# Design review: an antibody Fv against a STAS domain protein from Methanoregulaceae

The target is a STAS domain protein from Methanoregulaceae, possibly one domain of a longer sequence. Every structure and every verdict on binding below was computed; none was measured in the laboratory.

Target sequence: MELQCENRGEIRVVRVSGRIDSSNADEFSRDIRRVITGGSRQLLLDFAGVPYINSAGLRAVLVAAKSLKMPGDRCVICGLSPEVKEIFELAGFMNILRTYPSVDDAITHW

The binder is an antibody Fv, with its chains called VH and VL. Residues are numbered sequentially along each chain.

Starting design, VH and VL: VH: QVQLVQSGAEVRKPGASTKVSCKASGYTFTGYTMHWVRQAPGQGLEWMGIIFPLIGIATYAQKLQGRVTMTRDTSTSTVYMELSSLRSEDTAVYYCARNLGKNEFGGLILAYWGQGTLVTVSS VL: QSVLTQPSSVSGTPGQRVTISCSGSSSNIGRDAVNWYQQLPGTAPKLLIYGNNNRPSGVPDRFSGSKSGTSASLAISGLQSEDEADYYCAASDNSGFSGVFGGGTKLTVL

The predicted pose of the binder on its target:
């Protein structure tokens, strides 16, 4: 599991590649938290390179998003595969999260 | 049919804790977020937090962070809200409420509500 | 003052149309959907409108919602005595993982 970061204006785009499971969920959470503590308050998580996520990975996503607690902070997810999207649905994440098909779509609707 | 049945009214002294339960039925418990909302007498609604029953993680309103804990028991389809270090301003009706479910909007779409639990904090 | 601002009260007579406003900001209503709740005296709140303008099953079509910019409005046409209640708008506040209610509006049917 690897992260690749870029800026699109004030939006920090974090491209996630590889599986997110119990073996790397803590590292994922720490890496995202470093992006946020580095000043990024407009966060886009691009999951296009993520073929699988389990409950430990879902926990890491929530922990990371929870650290964005100021008014106007935002965390958005894009690029969910059908399989990963189903996992998000089963866990109730689609109750609260807005997701988009791609980075460009997410930025257009920011 | 979706039902949320809460535990009964409580009276507590300042500095104590209270734990309110909300038993869910009529749907797949782990598939929907559960929220807690309180209402002080004569006042408006205040969102307290959200729990994801599948993974057991919760997030809380900033004002209540450090005093509130939300948990669940998937074997009994029950969520709990515990509020510690009680003050008189915590006197309120406490509601559990289930999210509508999958939708493109997100946020506070609370389609099903418990009957409410009055918690009175008096000295 | 609440993050979402509503008038403290509105009134109308049976058969009239009344509106209840909800003012927010670019960080909430300006980008997130608005939901509305009705609370009859002595009862739990009830979801009335979600996603700006959608009615759940069982809500009469005389209730409607709209949103423009950073403001939202609930309209009640054909006002009836049983519409006398408190009405709350709600929106996401922090990164979509938290929520906020407006201060509430007491509707009196004269």
């Amino acid at each position: 599991m690897e992260l690749q970061c870029e800026n699109r204006g004030e939006i920090r785009v974090v491209r996630v590649s590889g599986r997110i499971d119990s073996s790397n969920a803590d590292e994922f959470s720490r890496d995202i938290r470093r992006v946020i503590t580095g000043g990024s308050r407009q966060l886009l998580l691009d999951f296009a390179g993520v073929p699988y996520i389990n409950s430990a990975g879902l926990r890491a996503v929530l922990v990371a998003a929870k650290s964005l607690k100021m008014p106007g902070d935002r965390c958005v997810i894009c690029g969910l595969s059908p399989e990963v999207k189903e996992i998000f649905e089963l866990a109730g994440f689609m109750n609260i999260l807005r997701t988009y098909p791609s980075v460009d779509d997410a930025i257009t609707h920011w | 049919q979706v039902q949320l049945v809460q535990s009964g009214a409580e009276v507590r002294k300042p500095g104590a804790s209270t734990k309110v339960s909300c038993k869910a039925s009529g749907y797949t418990f782990t598939g929907y977020t559960m929220h807690w909302v309180r209402q002080a007498p004569g006042q408006g609604l205040e969102w307290m937090g959200i729990i994801f029953p599948l993974i057991g993680i919760a997030t809380y309103a900033q004002k209540l962070q450090g005093r509130v804990t939300m948990t669940r028991d998937t074997s009994t389809s029950t969520v709990y809200m515990e509020l510690s270090s009680l003050r008189s301003e915590d006197t309120a009706v406490y509601y559990c409420a289930r999210n509508l479910g999958k939708n493109e909007f997100g946020g506070l779409i609370l389609a099903y509500w418990g009957q409410g639990t009055l918690v009175t904090v008096s000295s | 003052q609440s993050v979402l601002t509503q008038p403290s009260s509105v009134s109308g007579t049976p058969g009239q149309r009344v509106t209840i406003s909800c003012s927010g900001s670019s960080s909430n209503i300006g980008r997130d959907a608005v939901n509305w709740y009705q609370q009859l005296p002595g009862t739990a709140p009830k979801l009335l409108i979600y996603g700006n303008n959608n009615r759940p099953s069982g809500v009469p079509d005389r209730f409607s919602g709209s949103k423009s910019g950073t403001s939202a409005s609930l309209a009640i046409s054909g006002l009836q005595s049983e519409d006398e209640a408190d009405y709350y708008c709600a929106a996401s506040d922090n990164s979509g993982f938290s929520g906020v209610f407006g201060g509430g509006t007491k509707l009196t049917v004269l």

In the starting model, CDR-H2 of VH supplied much of the greasy contact. F52, I55 and I57 lay against a target patch that included L62, F93 and I96, and L54 met A91. In CDR-H3, K102 formed a salt bridge with the target's E89. T33 and N99 both met the target's N95. From VL, F97 sat against L62, A65, I96 and L97, while R31 and N94 reached the loop at K69 to R74. This design was the first reference.

## Trial 1: VH N103S and G107A

Both substitutions fell in CDR-H3. N103 only grazed the target's M94 and N95, and G107 only grazed N95 and I96. Put simply, N103S with G107A was predicted to make this binder stick to the target just as before, so the reference stood. S103 gained a hydrogen bond to E89, while A107 still only brushed its neighbors. One small polar contact was probably too little to matter.

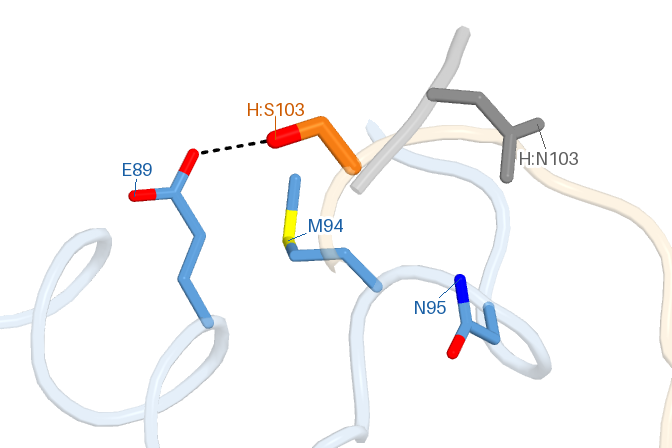
VH N103S beside the target's E89, M94 and N95, with the old side chain gray, the new one orange and the target blue. Dashes in these pictures mark polar contacts in a single prediction; the description keeps to bonds found in a majority of the models.

## Trial 2: VH G31F and VL R31H

G31 in CDR-H1 made slight contact with the target around E89 to N95. R31 in CDR-L1 hydrogen-bonded to the backbone of D73 and lay against R74, a like charge. Swap in G31F and R31H together, and the binder was predicted to end up binding just like the reference, which was kept. F31 now rested on L90, and H31 hydrogen-bonded to R74 but lost the D73 bond. Gains and losses may have roughly cancelled.

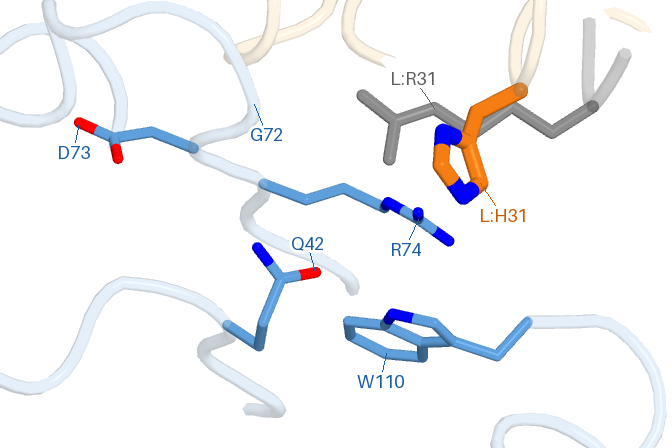
VL R31H near the target's Q42, G72, D73, R74 and W110.

## Trial 3: VH K102R

K102 in CDR-H3 lay against the target's E89 and M94 and formed a salt bridge with E89. When K102R was introduced into the reference, predicted binding held steady, and the reference did not change. R102 kept the salt bridge but also came near K85, a like charge. Keeping the positive charge is the likely reason so little changed.

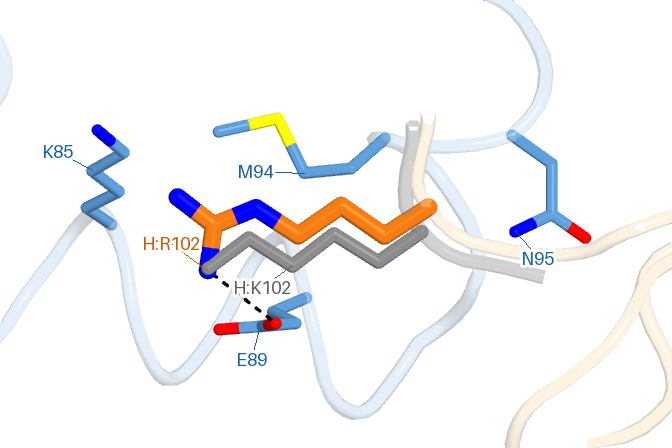
VH K102R with the target's K85, E89, M94 and N95.

## Trial 4: VH T33N

T33 in CDR-H1 lay against the target's N95 and hydrogen-bonded to it through both side chain and backbone. Put simply, T33N was predicted to make this binder stick to the target just as before; the reference stayed in place. N33 turned to G92, hydrogen-bonding to its backbone, and N99 lost its contact with N95. One small polar side chain had replaced another, and the new bond may have made up for the old ones.

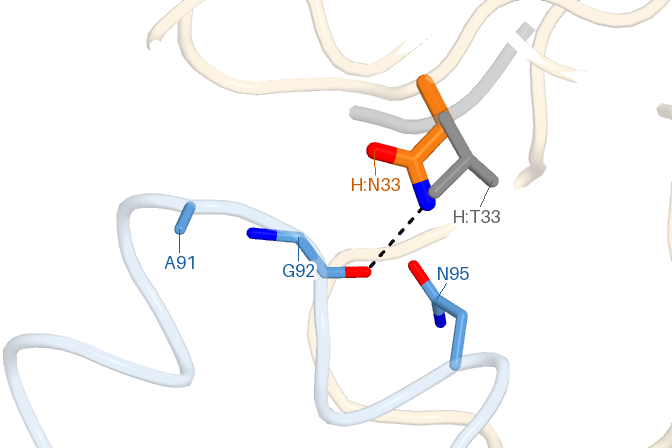
VH T33N with the target's A91, G92 and N95.

## Trial 5: VL G96A

G96 in CDR-L3 made only slight contact with the target's I96. Swap in G96A, and the binder was predicted to end up binding just like the reference, which remained. A96 had no steady contact with the target. A single added methyl group at the edge probably had little to act on.

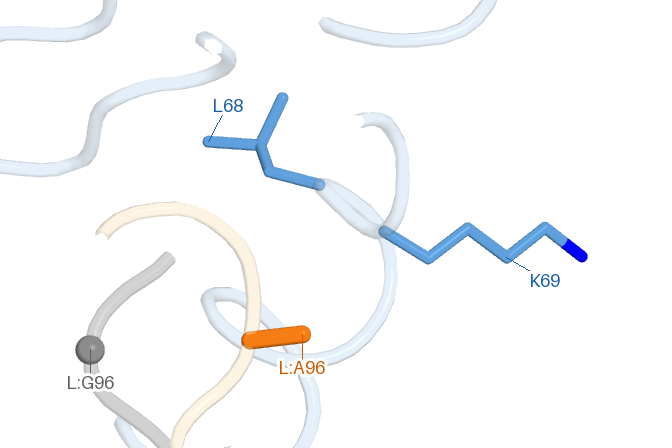
VL G96A near the target's L68 and K69, with the old binder laid onto the new pose.

## Trial 6: VH I55G

I55 in CDR-H2 was buried against the target's S55, L58, L62 and F93, and its backbone hydrogen-bonded to R59. When I55G was introduced into the reference, predicted binding declined sharply, and the substitution was dropped. The model no longer settled on a trustworthy arrangement, so new contacts cannot be read. Glycine has no side chain to fill the greasy pocket, which probably explains the large loss.

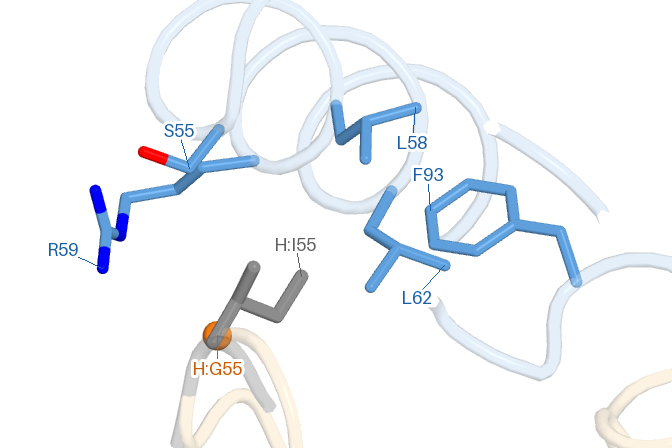
VH I55G with the target's S55, L58, R59, L62 and F93, the variant laid onto the earlier design's pose.

## Trial 7: VH G107A and VL R31V

G107 again only grazed the target's N95 and I96, while R31 held the contacts with D73, R74 and R98 described earlier. Put simply, G107A with R31V was predicted to make this binder stick to the target just as before, and the reference was retained. V31 kept only its backbone hydrogen bond to R98, but VL N94 picked up a bond to the backbone of D73. Removing a positive charge beside R74 may have offset the lost contacts.

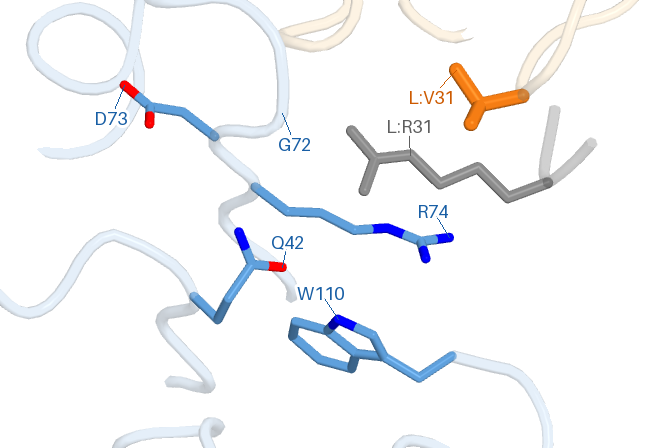
VL R31V near the target's Q42, G72, D73, R74 and W110.

## Trial 8: VH I57F, N99Q and K102R

I57 in CDR-H2 lay against the target's R59 and L62, N99 met N95, and K102 paired with E89. Swap in all three, and the binder was predicted to end up stronger; this version became the reference. F57 now covered L62 and V63, Q99 still met N95, and R102 lay against E89 while its backbone hydrogen-bonded to N95. K102R alone had changed little, so the gain probably needed I57F, N99Q or the combination. The larger greasy ring of F57 is one plausible contributor.

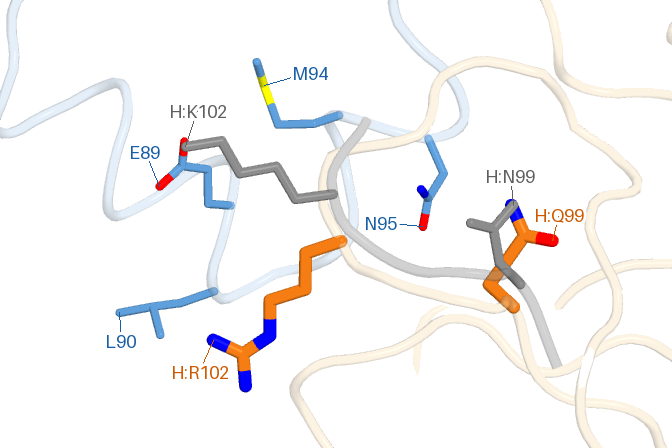
VH K102R and N99Q with the target's E89, L90, M94 and N95.

## Trial 9: VH T30Y and R102L

T30 in CDR-H1 grazed the target's L90 and A91. R102 lay against E89, with a backbone hydrogen bond to N95. When T30Y and R102L were introduced into the reference, predicted binding declined, and neither was carried forward. Y30 still only brushed L90; L102 kept the backbone bond but lost E89. Leucine cannot answer that negative charge, a likely part of the loss, though the two substitutions were not separated.

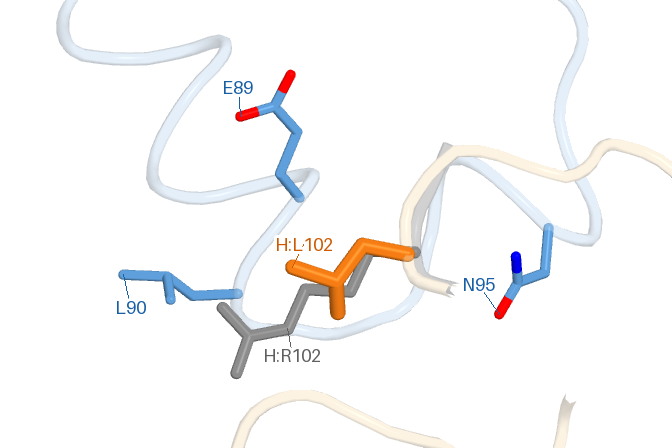
VH R102L with the target's E89, L90 and N95.

## Trial 10: VH I55V, G56H and G107T

I55 sat against the target's S55, L58 and F93, G56 grazed R59, and G107 grazed N95. Put simply, the three substitutions together were predicted to make this binder stick to the target just as before, so the reference was unchanged. V55 kept S55 and L58 but not F93, H56 gained a backbone hydrogen bond to R59, and T107 met I96. Valine is still greasy and only slightly smaller, which probably preserved most of the fit.

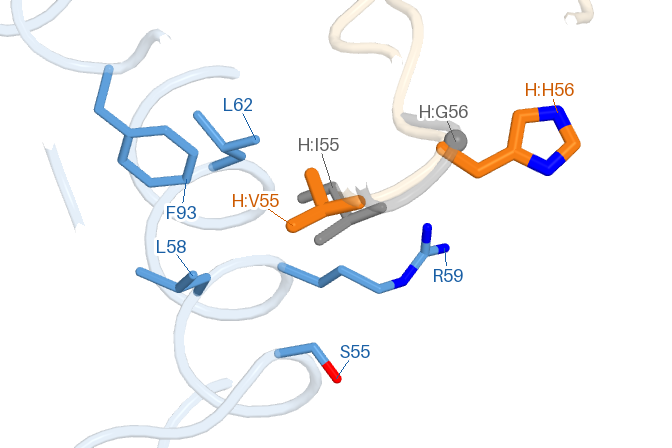
VH I55V and G56H with the target's S55, L58, R59, L62 and F93.

## Trial 11: VL F97L

F97 in CDR-L3 lay against the target's L62, A65, K66 and I96. Swap in F97L, and the binder was predicted to end up stronger; it became the new reference. L97 touched the same four residues. Elsewhere, VH T59 gained a hydrogen bond to K66 and VL N94 one to the backbone of M70. The smaller side chain may have let these neighbors settle closer.

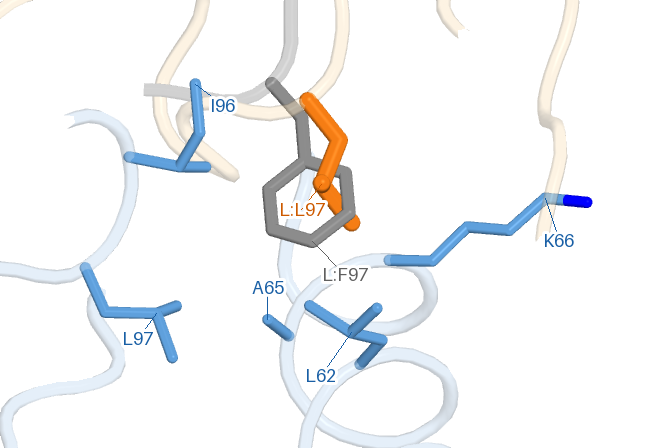
VL F97L with the target's L62, A65, K66, I96 and L97.

## Trial 12: VH R102Y and G107Y, VL D93N

R102 lay against the target's E89, G107 grazed N95, and D93 in CDR-L3 grazed K69. When the three were introduced into the reference, predicted binding declined, and the reference was kept. Y107 made many new contacts, from N95 to R98, but Y102 left E89 for M94, and backbone bonds from VH G101 and E104 to N95 disappeared. The lost charge pairing probably contributed, though the shares cannot be divided.

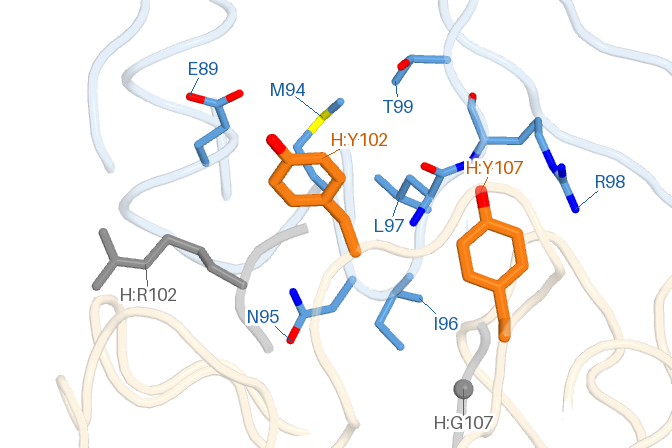
VH G107Y and R102Y with the target's E89, M94, N95, I96, L97, R98 and T99.

## Trial 13: VH T30N and E104D

T30 grazed the target's L90, and E104 in CDR-H3 hydrogen-bonded to N95 through its backbone. Put simply, T30N with E104D was predicted to make this binder stick to the target less tightly, and the reference stood. Both new residues kept the old contacts, so the contacts do not explain the drop.

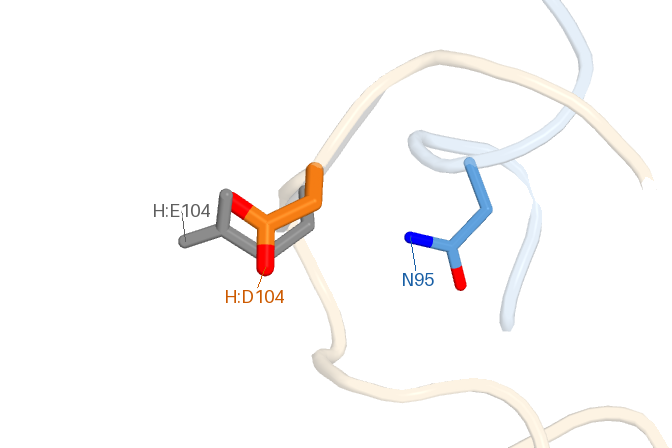
VH E104D with the target's N95.

## Trial 14: VL L97I

L97 lay against the target's L62, A65, K66 and I96. Swap in L97I, and the binder was predicted to end up far weaker; leucine was retained. I97 lost only K66, and N94 even gained a hydrogen bond to the backbone of D73. Isoleucine is equally greasy but shaped differently, so fit may matter here, although the contacts alone do not account for so large a fall.

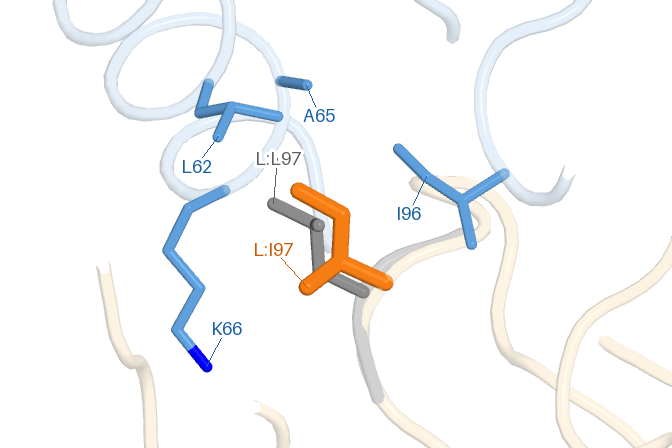
VL L97I with the target's L62, A65, K66 and I96.

## Trial 15: VH G31A and N103Y

G31 grazed the target's E89, L90 and G92, and N103 lay against E89. When G31A and N103Y were introduced into the reference, predicted binding improved, and the pair was carried forward. A31 touched the same residues as before, whereas Y103 covered both E89 and M94. The larger aromatic surface is a likely contributor, though G31A was not tested apart from it.

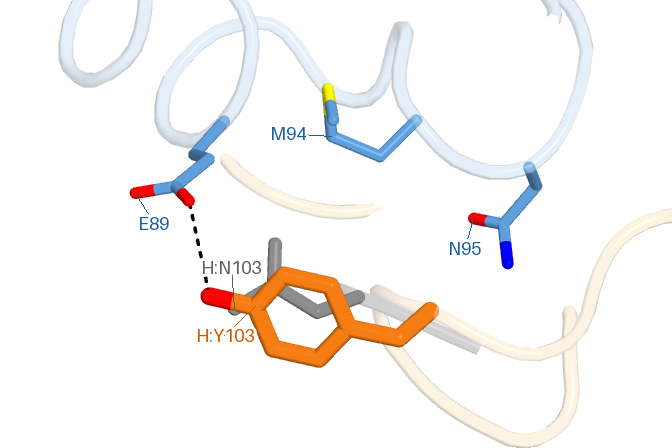
VH N103Y with the target's E89, M94 and N95.

## Trial 16: VH L54I and Y103F, VL D93T

L54 in CDR-H2 sat against the target's A91, Y103 against E89 and M94, and D93 grazed K69. Put simply, the three together were predicted to make this binder stick to the target far less tightly, and the reference was kept. I54 still met A91, but F103 lost M94, T93 had no steady contact, and T59 lost its hydrogen bond to K66. Phenylalanine lacks tyrosine's hydroxyl, which may have mattered, but the blame cannot be assigned.

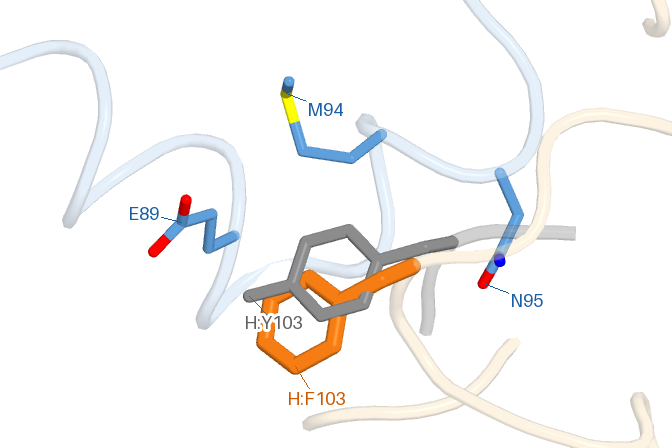
VH Y103F with the target's E89, M94 and N95.

## The final design

The best design was the one from trial 15, predicted to bind far better than the start. It carried G31A, I57F, N99Q, K102R and N103Y in VH, and F97L in VL.

Final design, VH and VL: VH: QVQLVQSGAEVRKPGASTKVSCKASGYTFTAYTMHWVRQAPGQGLEWMGIIFPLIGFATYAQKLQGRVTMTRDTSTSTVYMELSSLRSEDTAVYYCARQLGRYEFGGLILAYWGQGTLVTVSS VL: QSVLTQPSSVSGTPGQRVTISCSGSSSNIGRDAVNWYQQLPGTAPKLLIYGNNNRPSGVPDRFSGSKSGTSASLAISGLQSEDEADYYCAASDNSGLSGVFGGGTKLTVL

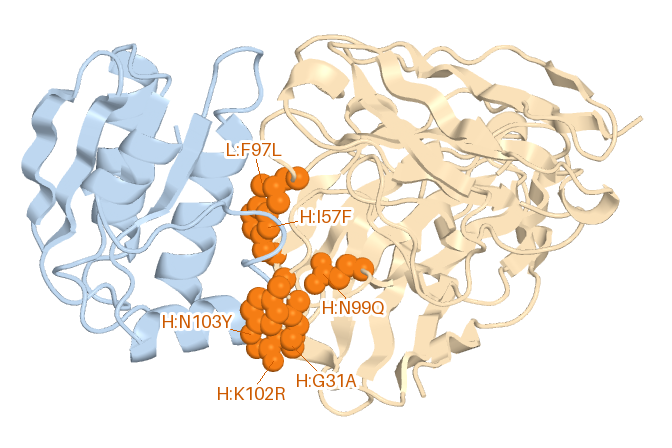
The whole final complex, target pale blue and binder pale orange, with side chains that differ from the start as orange spheres.

## What this target wants from a binder

The predictions favor a greasy core flanked by a charged contact. At VH 55, facing the target's S55, L58 and F93, they favored a branched aliphatic side chain: glycine was ruinous, while valine was tolerated alongside two other changes. At VL 97, against L62, A65 and I96, leucine was favored over both phenylalanine and isoleucine, each comparison made alone. Phenylalanine at VH 57, over L62 and V63, arrived in an improved group, so its own value is likely but unproven.

Near the target's E89, a positive side chain at VH 102 looked best. Lysine and arginine were interchangeable in the starting design, and both groups that removed the charge lost ground. Tyrosine at VH 103, reaching E89 and M94, came with a gain, and the group that replaced it with phenylalanine fell far.

Other positions seemed more forgiving. VH 33 accepted asparagine, VL 96 accepted alanine, and VL 31 accepted histidine or valine in paired trials. The predictions advise against trimming VH 55, reshaping VL 97 or giving up the charge at VH 102. They also urge caution at VH 30 and VL 93, where every substitution tried belonged to a losing group, though none was tested alone.